The starting design was an antibody Fv modelled against TusB, a sulfurtransferase complex subunit from Alteromonas. Its heavy chain sat on the target's helices, while its light chain covered the neighbouring loops and strands.

Target sequence: MLILITHPHLSSADKSLLSATIKQSTFVAVVCIGDGVYAPMLNHALFEALLTSTTGNIELCALKDDMATRGANSVQGIKPISNQDFAVLSSAHQQWVTL

Starting design: VH: QVQLVESGPGLVQPSQSLSITCTVSGFSLSTYPVHWVRQSPGKGLEWLGVIFADGDAKYNAAFISRLSITKDNSKSQVFFKMNSLQPNDTAVYYCDRRTQKREGESYWGQGTLVTVSA VL: DVLMTQSPLSLPVSLGDQASISCRSSQTLLNPFGDSYVEWYLQKPGQSPKLLIYKASNRAYGVPDRFSGSGSGTDFTLKISRVEAEDLGVYYCFQSFYDPPTFGGGTKLEIK

The predicted pose of the binder on its target:
Amino acid sequence: MLILITHPHLSSADKSLLSATIKQSTFVAVVCIGDGVYAPMLNHALFEALLTSTTGNIELCALKDDMATRGANSVQGIKPISNQDFAVLSSAHQQWVTL
Amino acid sequence: QVQLVESGPGLVQPSQSLSITCTVSGFSLSTYPVHWVRQSPGKGLEWLGVIFADGDAKYNAAFISRLSITKDNSKSQVFFKMNSLQPNDTAVYYCDRRTQKREGESYWGQGTLVTVSA
Amino acid sequence: DVLMTQSPLSLPVSLGDQASISCRSSQTLLNPFGDSYVEWYLQKPGQSPKLLIYKASNRAYGVPDRFSGSGSGTDFTLKISRVEAEDLGVYYCFQSFYDPPTFGGGTKLEIK
Repeated sequence: MLILITHPHLSSADKSLLSATIKQSTFVAVVCIGDGVYAPMLNHALFEALLTSTTGNIELCALKDDMATRGANSVQGIKPISNQDFAVLSSAHQQWVTL
Repeated sequence: QVQLVESGPGLVQPSQSLSITCTVSGFSLSTYPVHWVRQSPGKGLEWLGVIFADGDAKYNAAFISRLSITKDNSKSQVFFKMNSLQPNDTAVYYCDRRTQKREGESYWGQGTLVTVSA
Repeated sequence: DVLMTQSPLSLPVSLGDQASISCRSSQTLLNPFGDSYVEWYLQKPGQSPKLLIYKASNRAYGVPDRFSGSGSGTDFTLKISRVEAEDLGVYYCFQSFYDPPTFGGGTKLEIK
């Protein structure tokens, strides 16, 4: 399952969807792109909960180019990834959700 | 400082219910899931279920019809209940805080032996 | 359920020997980033299981460097370079990538 975060703010519906999706038994990649690269710092408690509340099959990522162009700081537990890494992830998943 | 301690009845009669309390310290149940595992001579280690930080639970399908996991965050306690015990449910029951993917630490209780009389 | 098959079931050794324990999963445990969510535990008599290795090859905190994990996908190995008396017990592999999480049947490391 691939979840794209494109906005710095997450609605309560978005947070509920994240929580429900993470309880799935399969792999979940959450990728912050565009302005969504601000979301980890603006929603720190949620992202910490995502890292601690799963059964272990989640990767939290942000596009490093989008971070660099925006001056967004890295956040512990969020893996900076290349555009090529993102292309591999997106081609490997048949389902994704954009937030 | 992270500690988990199981407290159970020791001996249970066939067809009775089992109740075990896991008391945790050094971390918050509102932040971390707690898992349950048992160990029996015949089947080894079996994962039974998890209670998530938000209070939802997920169960191994083999146990879902008779297992209930709940908690009280303010008391730092997780409650394990299993119905309709049979002699092959004799095992040591553990609660654990599983390692996270970034952490090289796993925390298990000492376990509590539950014997179901034949 | 994902079956975790360990071999051997019993491994008699002399102190100072190298020991090698195998675990095979019935399905691949590899995620898109190349990590395999396999853990190794040691259970000494009368104790709860203790984590040795996580994500197939990473040593847990405080675990001696004579323990090493390797493998990817479906085939995993735990090696002990020089067995010490404190290493005796039962070793379990464990996967948490698929529901339900499942353990291997165990490998007993014991003195010849």

Binder residues carry the prefix H: or L:, target residues carry none, and numbering is sequential along each chain. Every structure and binding outcome here was computed, and none was measured.

CDR-H2 surrounded Lys23 with H:Phe52, H:Asp54, H:Asp56 and H:Lys58. CDR-H1 lay against Thr52, and CDR-H3 reached Ile58 and Gly77. In CDR-L1, H-bond donors L:Asn31 and L:Tyr37 met Glu59, while L:Pro32 and L:Phe33 rested on Phe27 and Leu89. CDR-L3 ran past Ser25, Phe27 and Asn57. Each variant was made from the incumbent, the best design up to that point, and compared with it.

The first variant combined H:T31D, H:D56L and L:Y98F. H:Thr31 had a backbone hydrogen bond with Thr52, H:Asp56 formed a salt bridge with Lys23, and L:Tyr98 grazed Ser25. The combination was predicted to be deleterious, and the model could not place the antibody reliably. Leucine cannot pair with a lysine's charge, which may have mattered, although the other edits could equally have been responsible.

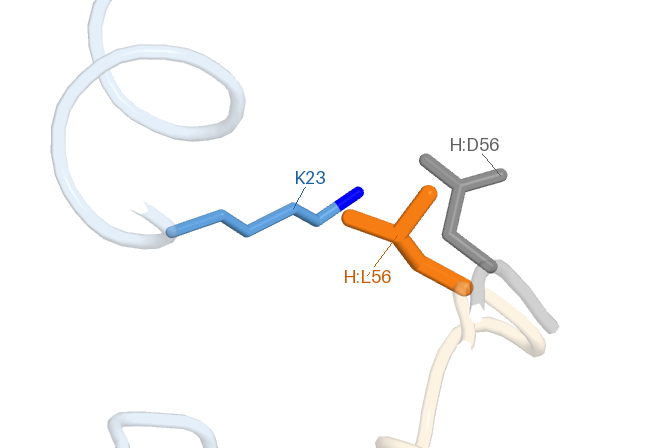
H:D56L beside Lys23, overlaid on the earlier pose, with the old side chain gray, the new one orange and target residues blue. These views use one predicted model apiece and draw its polar contacts as dashes; the text follows the consensus of the predictions, so the two can differ.

H:F52A removed the ring that lay against Lys23. By the model, this variant was less likely to bind. The alanine made no lasting contact, H:Lys58 lost its hydrogen bond to the Lys23 backbone, and new CDR-H3 bonds to Leu51 and Ile58 came at the expense of contacts at Gly77 and Asn57. A methyl group was probably too small to support the lysine's aliphatic stem.

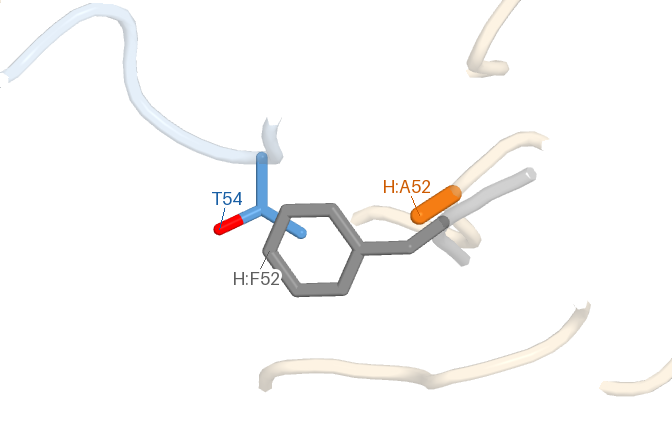
H:F52A near Thr54, with the old binder overlaid on the new pose.

H:F52W put a larger ring in the same place next to Lys23. The edit was predicted to be neutral, so the starting design remained the incumbent. Tryptophan still packed on the lysine, though light-chain contacts with Phe27 and Asn57 dropped out. Either aromatic side chain seemed able to do the job.

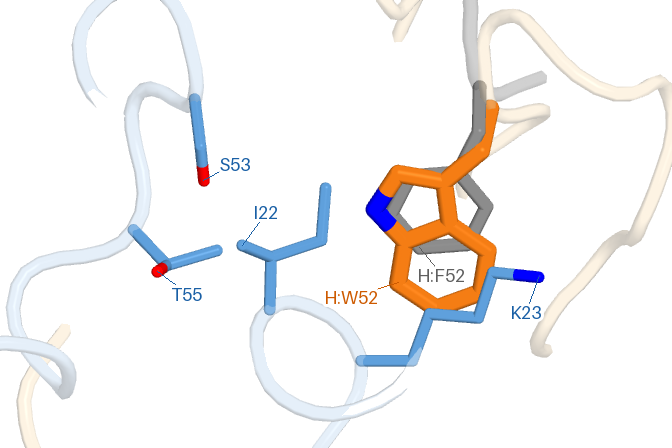
H:F52W among Ile22, Lys23, Ser53 and Thr55.

Next came H:T31D, H:D54G and L:F33N. Besides the H:Thr31 bond to Thr52, these touched the H:Asp54 salt bridge with Lys23 and the packing of L:Phe33 on Phe27, Glu59, Cys61 and Leu89. The modelled interface deteriorated sharply, leaving no dependable pose. Losing a charge pair and a hydrophobic cover together was a plausible cause, but their shares could not be separated.

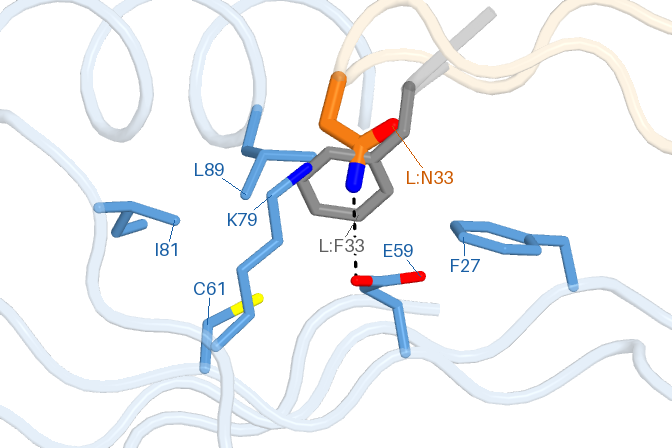
L:F33N with Phe27, Glu59, Cys61 and Leu89.

Another variant brought together H:A53W, H:K101L and L:D99S. H:Ala53 had no stable contact, H:Lys101 leaned on Ile58, and L:Asp99 on Ser25. The set was predicted to improve binding, and it became the incumbent. H:Trp53 spread across Ser19, Ile22, Ala49 and Ser53, while H:Leu101 packed on Leu51 and Thr52 and made a backbone hydrogen bond with Leu51. L:Ser99 only brushed Ser25. Burying more nonpolar helical surface was the likely gain, though no edit was tested alone.

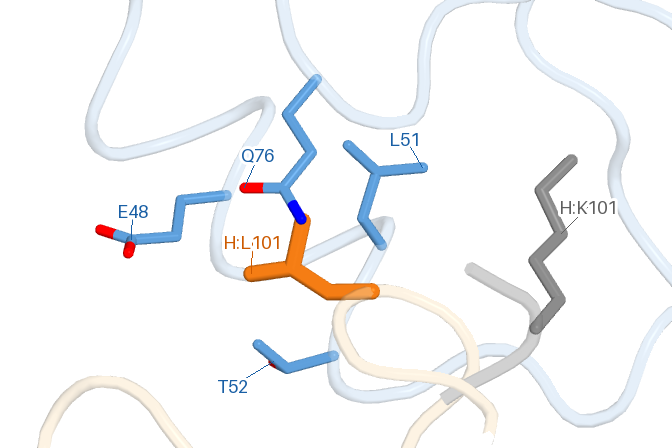
H:K101L near Glu48, Leu51, Thr52 and Gln76, with the old binder overlaid on the new pose.

On that background, H:T31S, H:Y32R and L:F33I were tried together. H:Thr31 touched Glu48 and Thr52, H:Tyr32 packed on Thr52, and L:Phe33 covered Phe27, Glu59, Cys61, Lys79 and Leu89. The variant was much less likely to bind, by the model. H:Arg32 gained a salt bridge with Glu48, but H:Ser31 lost the bond to Thr52, and L:Ile33 left Phe27 and Cys61 while reaching Asp85. The new charge pair apparently could not make up for the poorer fit.

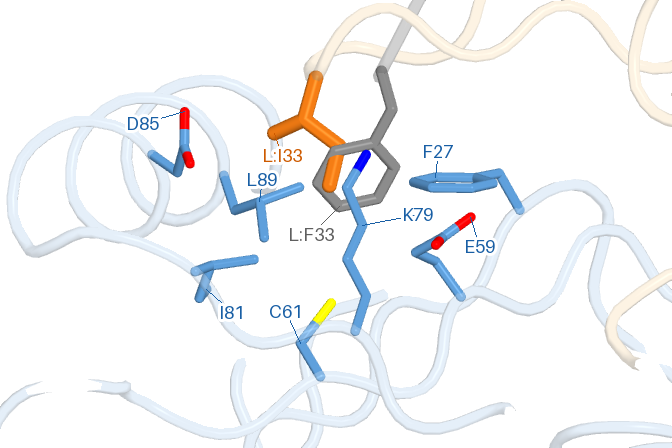
L:F33I with Phe27, Glu59, Cys61, Lys79, Asp85 and Leu89.

L:Y37F took the hydroxyl off a tyrosine that packed on Gly56 and hydrogen-bonded to Glu59. This was predicted to impair binding severely. The ring stayed on Gly56, but the bond was gone, the pose shifted, and the heavy chain lost packing on Ser53. The hydroxyl probably helped hold the antibody in register by satisfying the carboxylate.

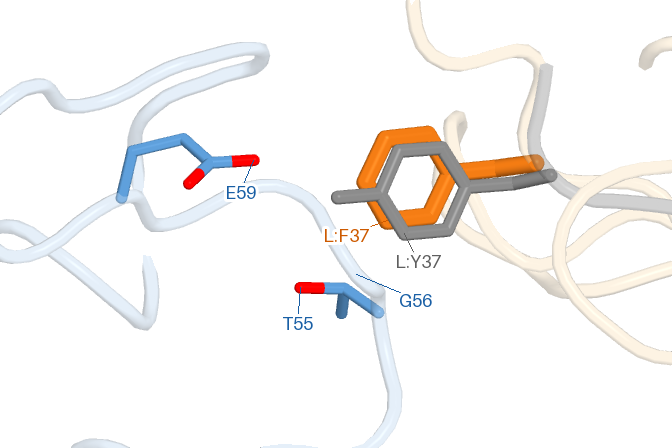
L:Y37F beside Thr55, Gly56 and Glu59.

H:S30T added a methyl group to a CDR-H1 residue with no regular target contact. The modelled interface improved, and the edit was carried forward in the new incumbent. The threonine did not engage the target either, and H:Thr99 lost its packing on Thr52, so the contacts did not explain the gain.

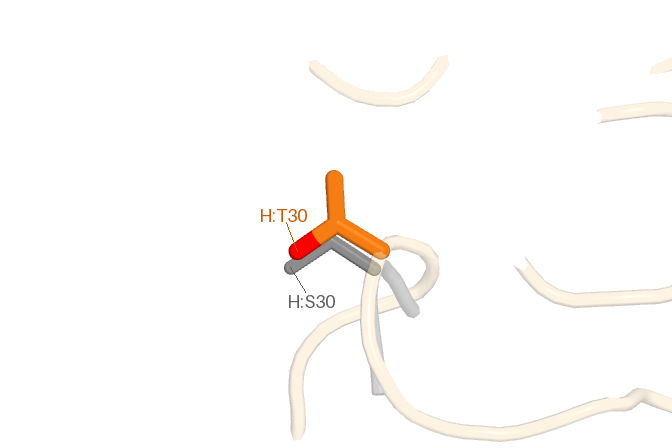
H:S30T, with no target residue close enough to be drawn.

H:R102Q, L:F33S and L:S96R followed as a group. In the incumbent, H:Arg102 formed a salt bridge with Glu48 and packed on Leu51, Gln76 and Gly77. L:Phe33 occupied its patch around Phe27 and Leu89, and L:Ser96 had a backbone hydrogen bond with Thr55. The prediction was strongly deleterious, with no trustworthy placement. The lost charge, the lost ring or crowding near Thr55 could each have contributed.

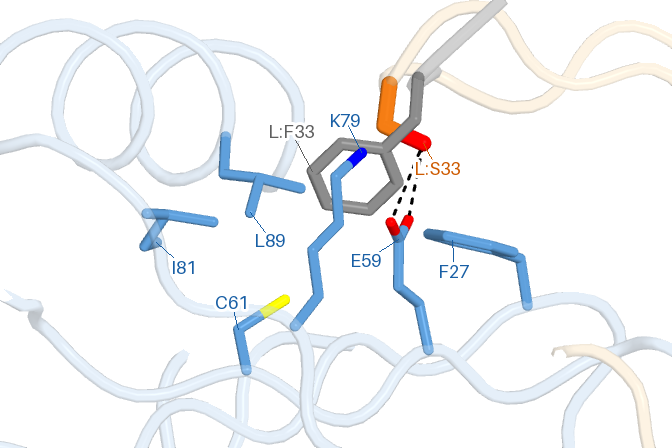
L:F33S with Phe27, Glu59, Cys61, Lys79 and Leu89.

The next variant carried H:W53D, L:P32S and the reversion L:S99D. H:Trp53 lay over Ser19, Ile22, Ala49 and Ser53, L:Pro32 packed on Phe27, and L:Ser99 skimmed Ser25. Predicted binding was greatly impaired, and the model settled on no clear pose. Aspartate would be a poor match for the largely nonpolar surface under the indole, and serine may also have loosened CDR-L1.

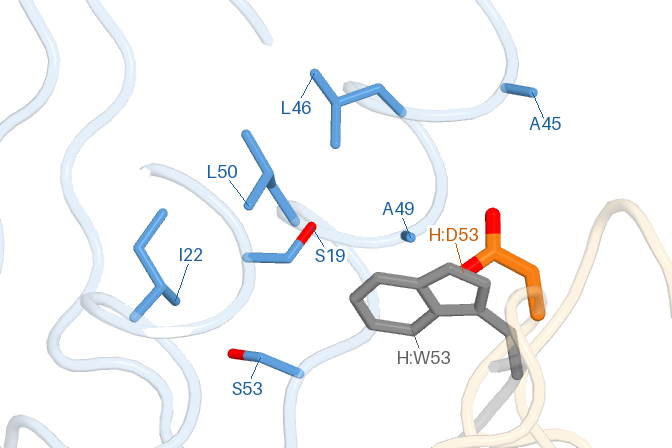
H:W53D near Ser19, Ile22, Ala49 and Ser53.

H:W53R, H:D54Y and L:F33M replaced that same tryptophan, an aspartate paired with Lys23, and the phenylalanine over Phe27 and Leu89. Here the modelled interface deteriorated badly. In a shifted pose, H:Arg53 turned to Glu48 and Thr52, H:Tyr54 packed on Ala49, and H:Phe52 left Lys23. L:Met33 touched Cys61, Lys79, Ile81 and Leu89 but no longer Phe27. CDR-H2 seemed to have traded its hold on Lys23 for less useful contacts.

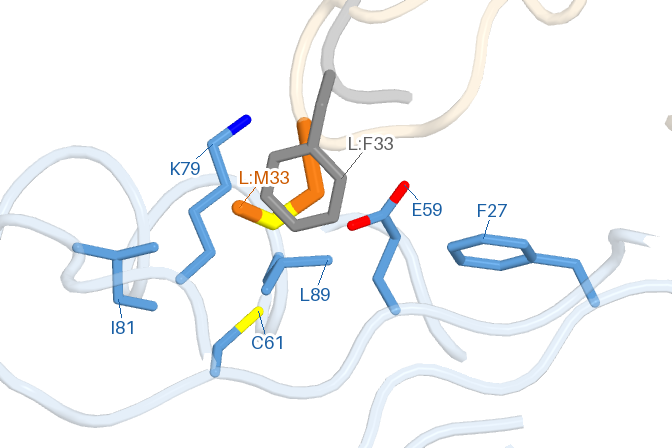
L:F33M with Phe27, Cys61, Lys79, Ile81 and Leu89.

L:P32Y exchanged the proline on Phe27 for an aromatic residue. The model judged this neutral, and the incumbent stayed. Tyrosine reached Leu89 and Ala92 instead, and H:Trp53 picked up Lys23 and Leu50. L:Tyr37 lost its bond to Glu59, but the acidic L:Asp35 also moved away from that carboxylate. The added packing and reduced repulsion may have offset the missing bond.

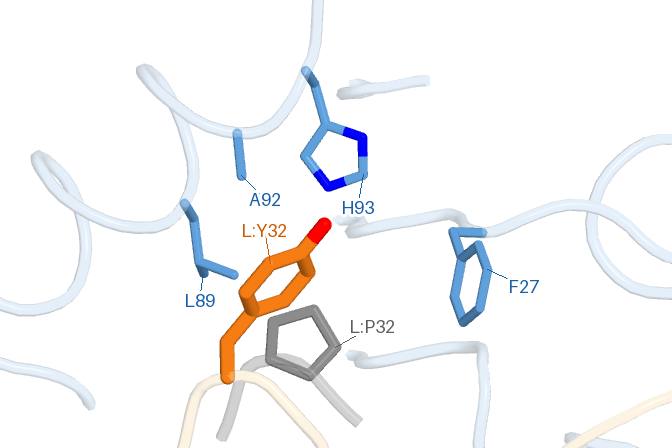
L:P32Y with Phe27, Leu89, Ala92 and His93.

H:R102M altered only the arginine that paired with Glu48 and lay along Leu51, Gln76 and Gly77. It was predicted to be deleterious. Methionine kept just a glancing contact with Gln76, which suggested that a long nonpolar chain could not substitute for the guanidinium, whose salt bridge may also have held the side chain against the surface.

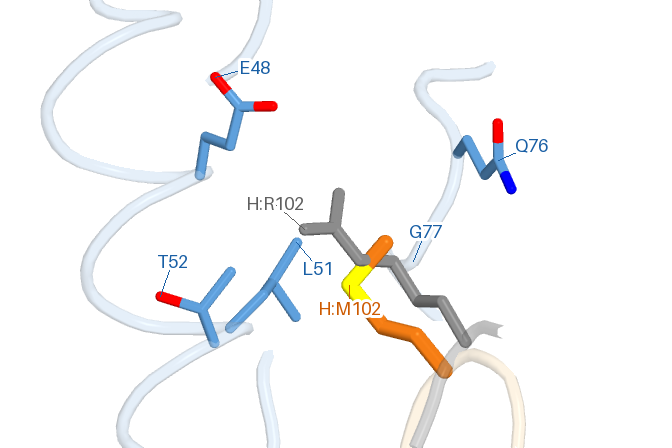
H:R102M near Glu48, Leu51, Gln76 and Gly77.

H:W53L was then combined with H:S106N and L:P32S. The tryptophan covered the helical patch around Ile22 and Ala49, H:Ser106 had no consistent contact, and the proline rested on Phe27. By the model, binding became far less likely, and the pose was left uncertain. Leucine may have been too small to span the patch, but with L:P32S again present, position 53 could not be singled out.

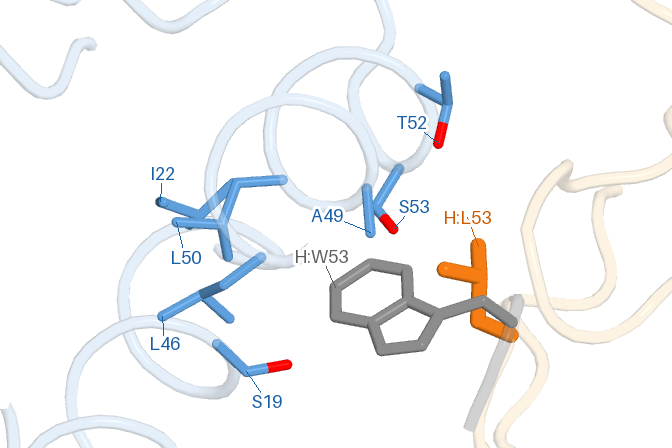
H:W53L near Ser19, Ile22, Leu46, Ala49, Leu50 and Ser53.

L:Y37S put a short hydroxyl side chain in place of the tyrosine that met Gly56 and Glu59. The edit was predicted to be highly deleterious. Serine hardly reached Gly56 and made no bond to Glu59. L:Asn31 also let go of Glu59, and H:Arg102 of Glu48, despite new CDR-H3 contacts with Leu51 and Thr52. Taken with L:Y37F, this implied that the position needed both the hydroxyl and the ring that delivered it.

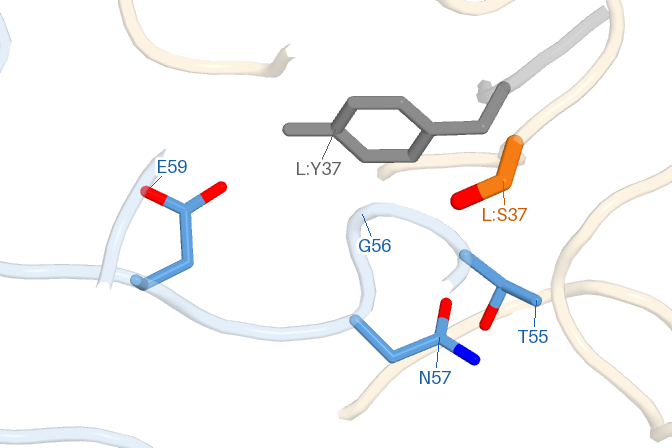
L:Y37S beside Thr55, Gly56, Asn57 and Glu59.

A heavy-chain variant combined H:F52M, H:R98W and H:R102F. H:Phe52 packed on Lys23 and Ser53, H:Arg98 lightly touched Thr55, and H:Arg102 held Glu48. These edits were predicted to impair binding heavily, and no convincing pose emerged. Loss of the Glu48 salt bridge fitted the result for H:R102M, while the extra aromatic bulk in CDR-H3 might have added strain.

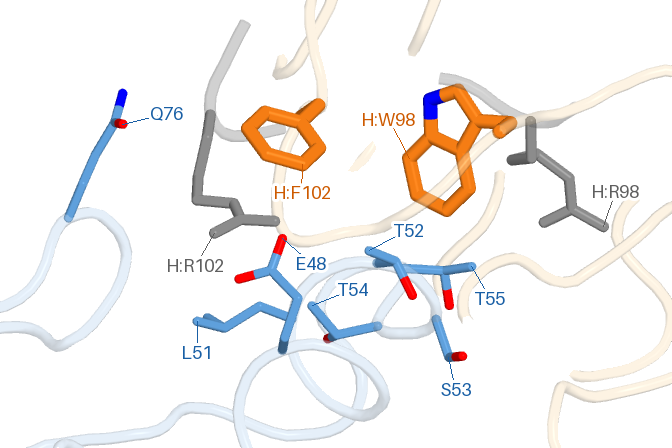
H:R102F and H:R98W overlaid on the earlier pose, near Glu48, Leu51, Thr52 and Thr55.

H:D56S neutralised an aspartate that both packed on Lys23 and formed a salt bridge with it. The modelled interface deteriorated markedly. Serine still hydrogen-bonded to the lysine, and L:Lys55 gained a salt bridge with Glu59, but packing on Ile22 and Gly56 and a bond to Thr55 were lost. A neutral hydrogen bond seemed an inadequate substitute for the charge pair.

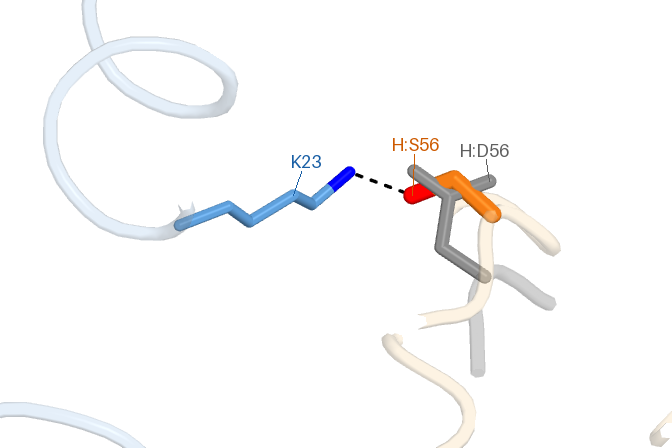
H:D56S beside Lys23.

H:F52A was also made in the current incumbent, where the phenylalanine packed on Ser53 as well as Lys23. The variant was far less likely to bind, by the model, which found no reliable placement. The presence of H:Trp53 next door apparently did not make the ring at position 52 dispensable.

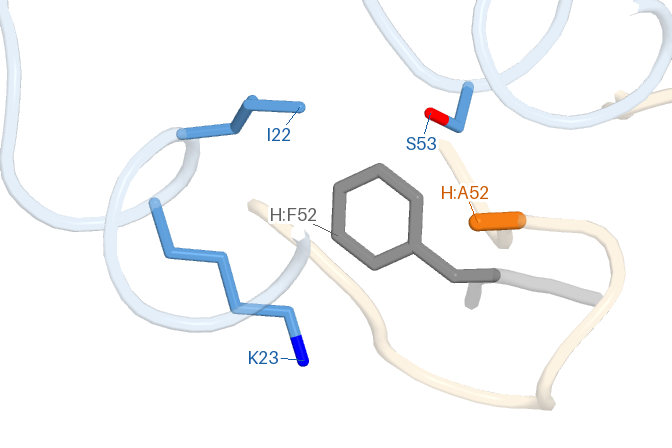
H:F52A near Ile22, Lys23 and Ser53.

The best design overall was the incumbent carrying H:S30T, H:A53W, H:K101L and L:D99S. It was predicted to be far more likely to bind than the start, and its interface was modelled with confidence. In that model, H:Leu101 had settled against Thr54 and Thr55, and L:Asp35 paired with Lys79.

Final design: VH: QVQLVESGPGLVQPSQSLSITCTVSGFSLTTYPVHWVRQSPGKGLEWLGVIFWDGDAKYNAAFISRLSITKDNSKSQVFFKMNSLQPNDTAVYYCDRRTQLREGESYWGQGTLVTVSA VL: DVLMTQSPLSLPVSLGDQASISCRSSQTLLNPFGDSYVEWYLQKPGQSPKLLIYKASNRAYGVPDRFSGSGSGTDFTLKISRVEAEDLGVYYCFQSFYSPPTFGGGTKLEIK

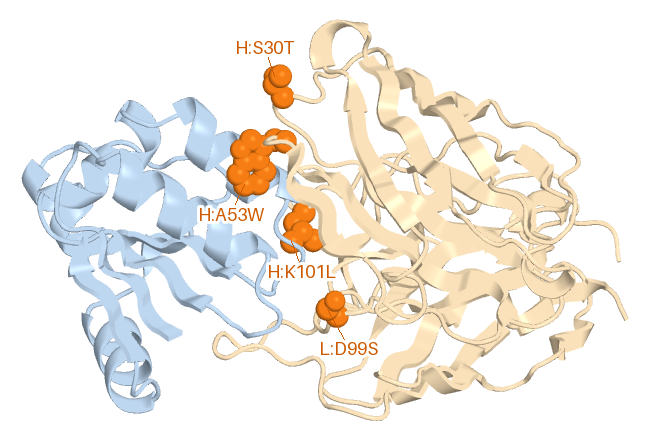
The final complex, with the target pale blue, the binder pale orange and the side chains that differ from the start as orange spheres.

For this target, the predictions favored matched polar partners set among broad hydrophobic contacts. Single edits gave the clearest evidence: an aromatic residue at H:52 and an aspartate at H:56 for Lys23, an arginine at H:102 for Glu48, and a tyrosine at L:37 to reach Glu59. Evidence from combined edits also favored tryptophan at H:53 over Ile22 and Ala49, leucine at H:101, an acid at H:54, and phenylalanine at L:33 over Phe27, Cys61 and Leu89. Threonine was preferred to serine at H:30 for no visible reason, while L:32 tolerated tyrosine and H:52 tolerated tryptophan. The predictions argued against shrinking the aromatic anchors, neutralising the partners of Lys23 and Glu48, or giving up established packing for a new salt bridge.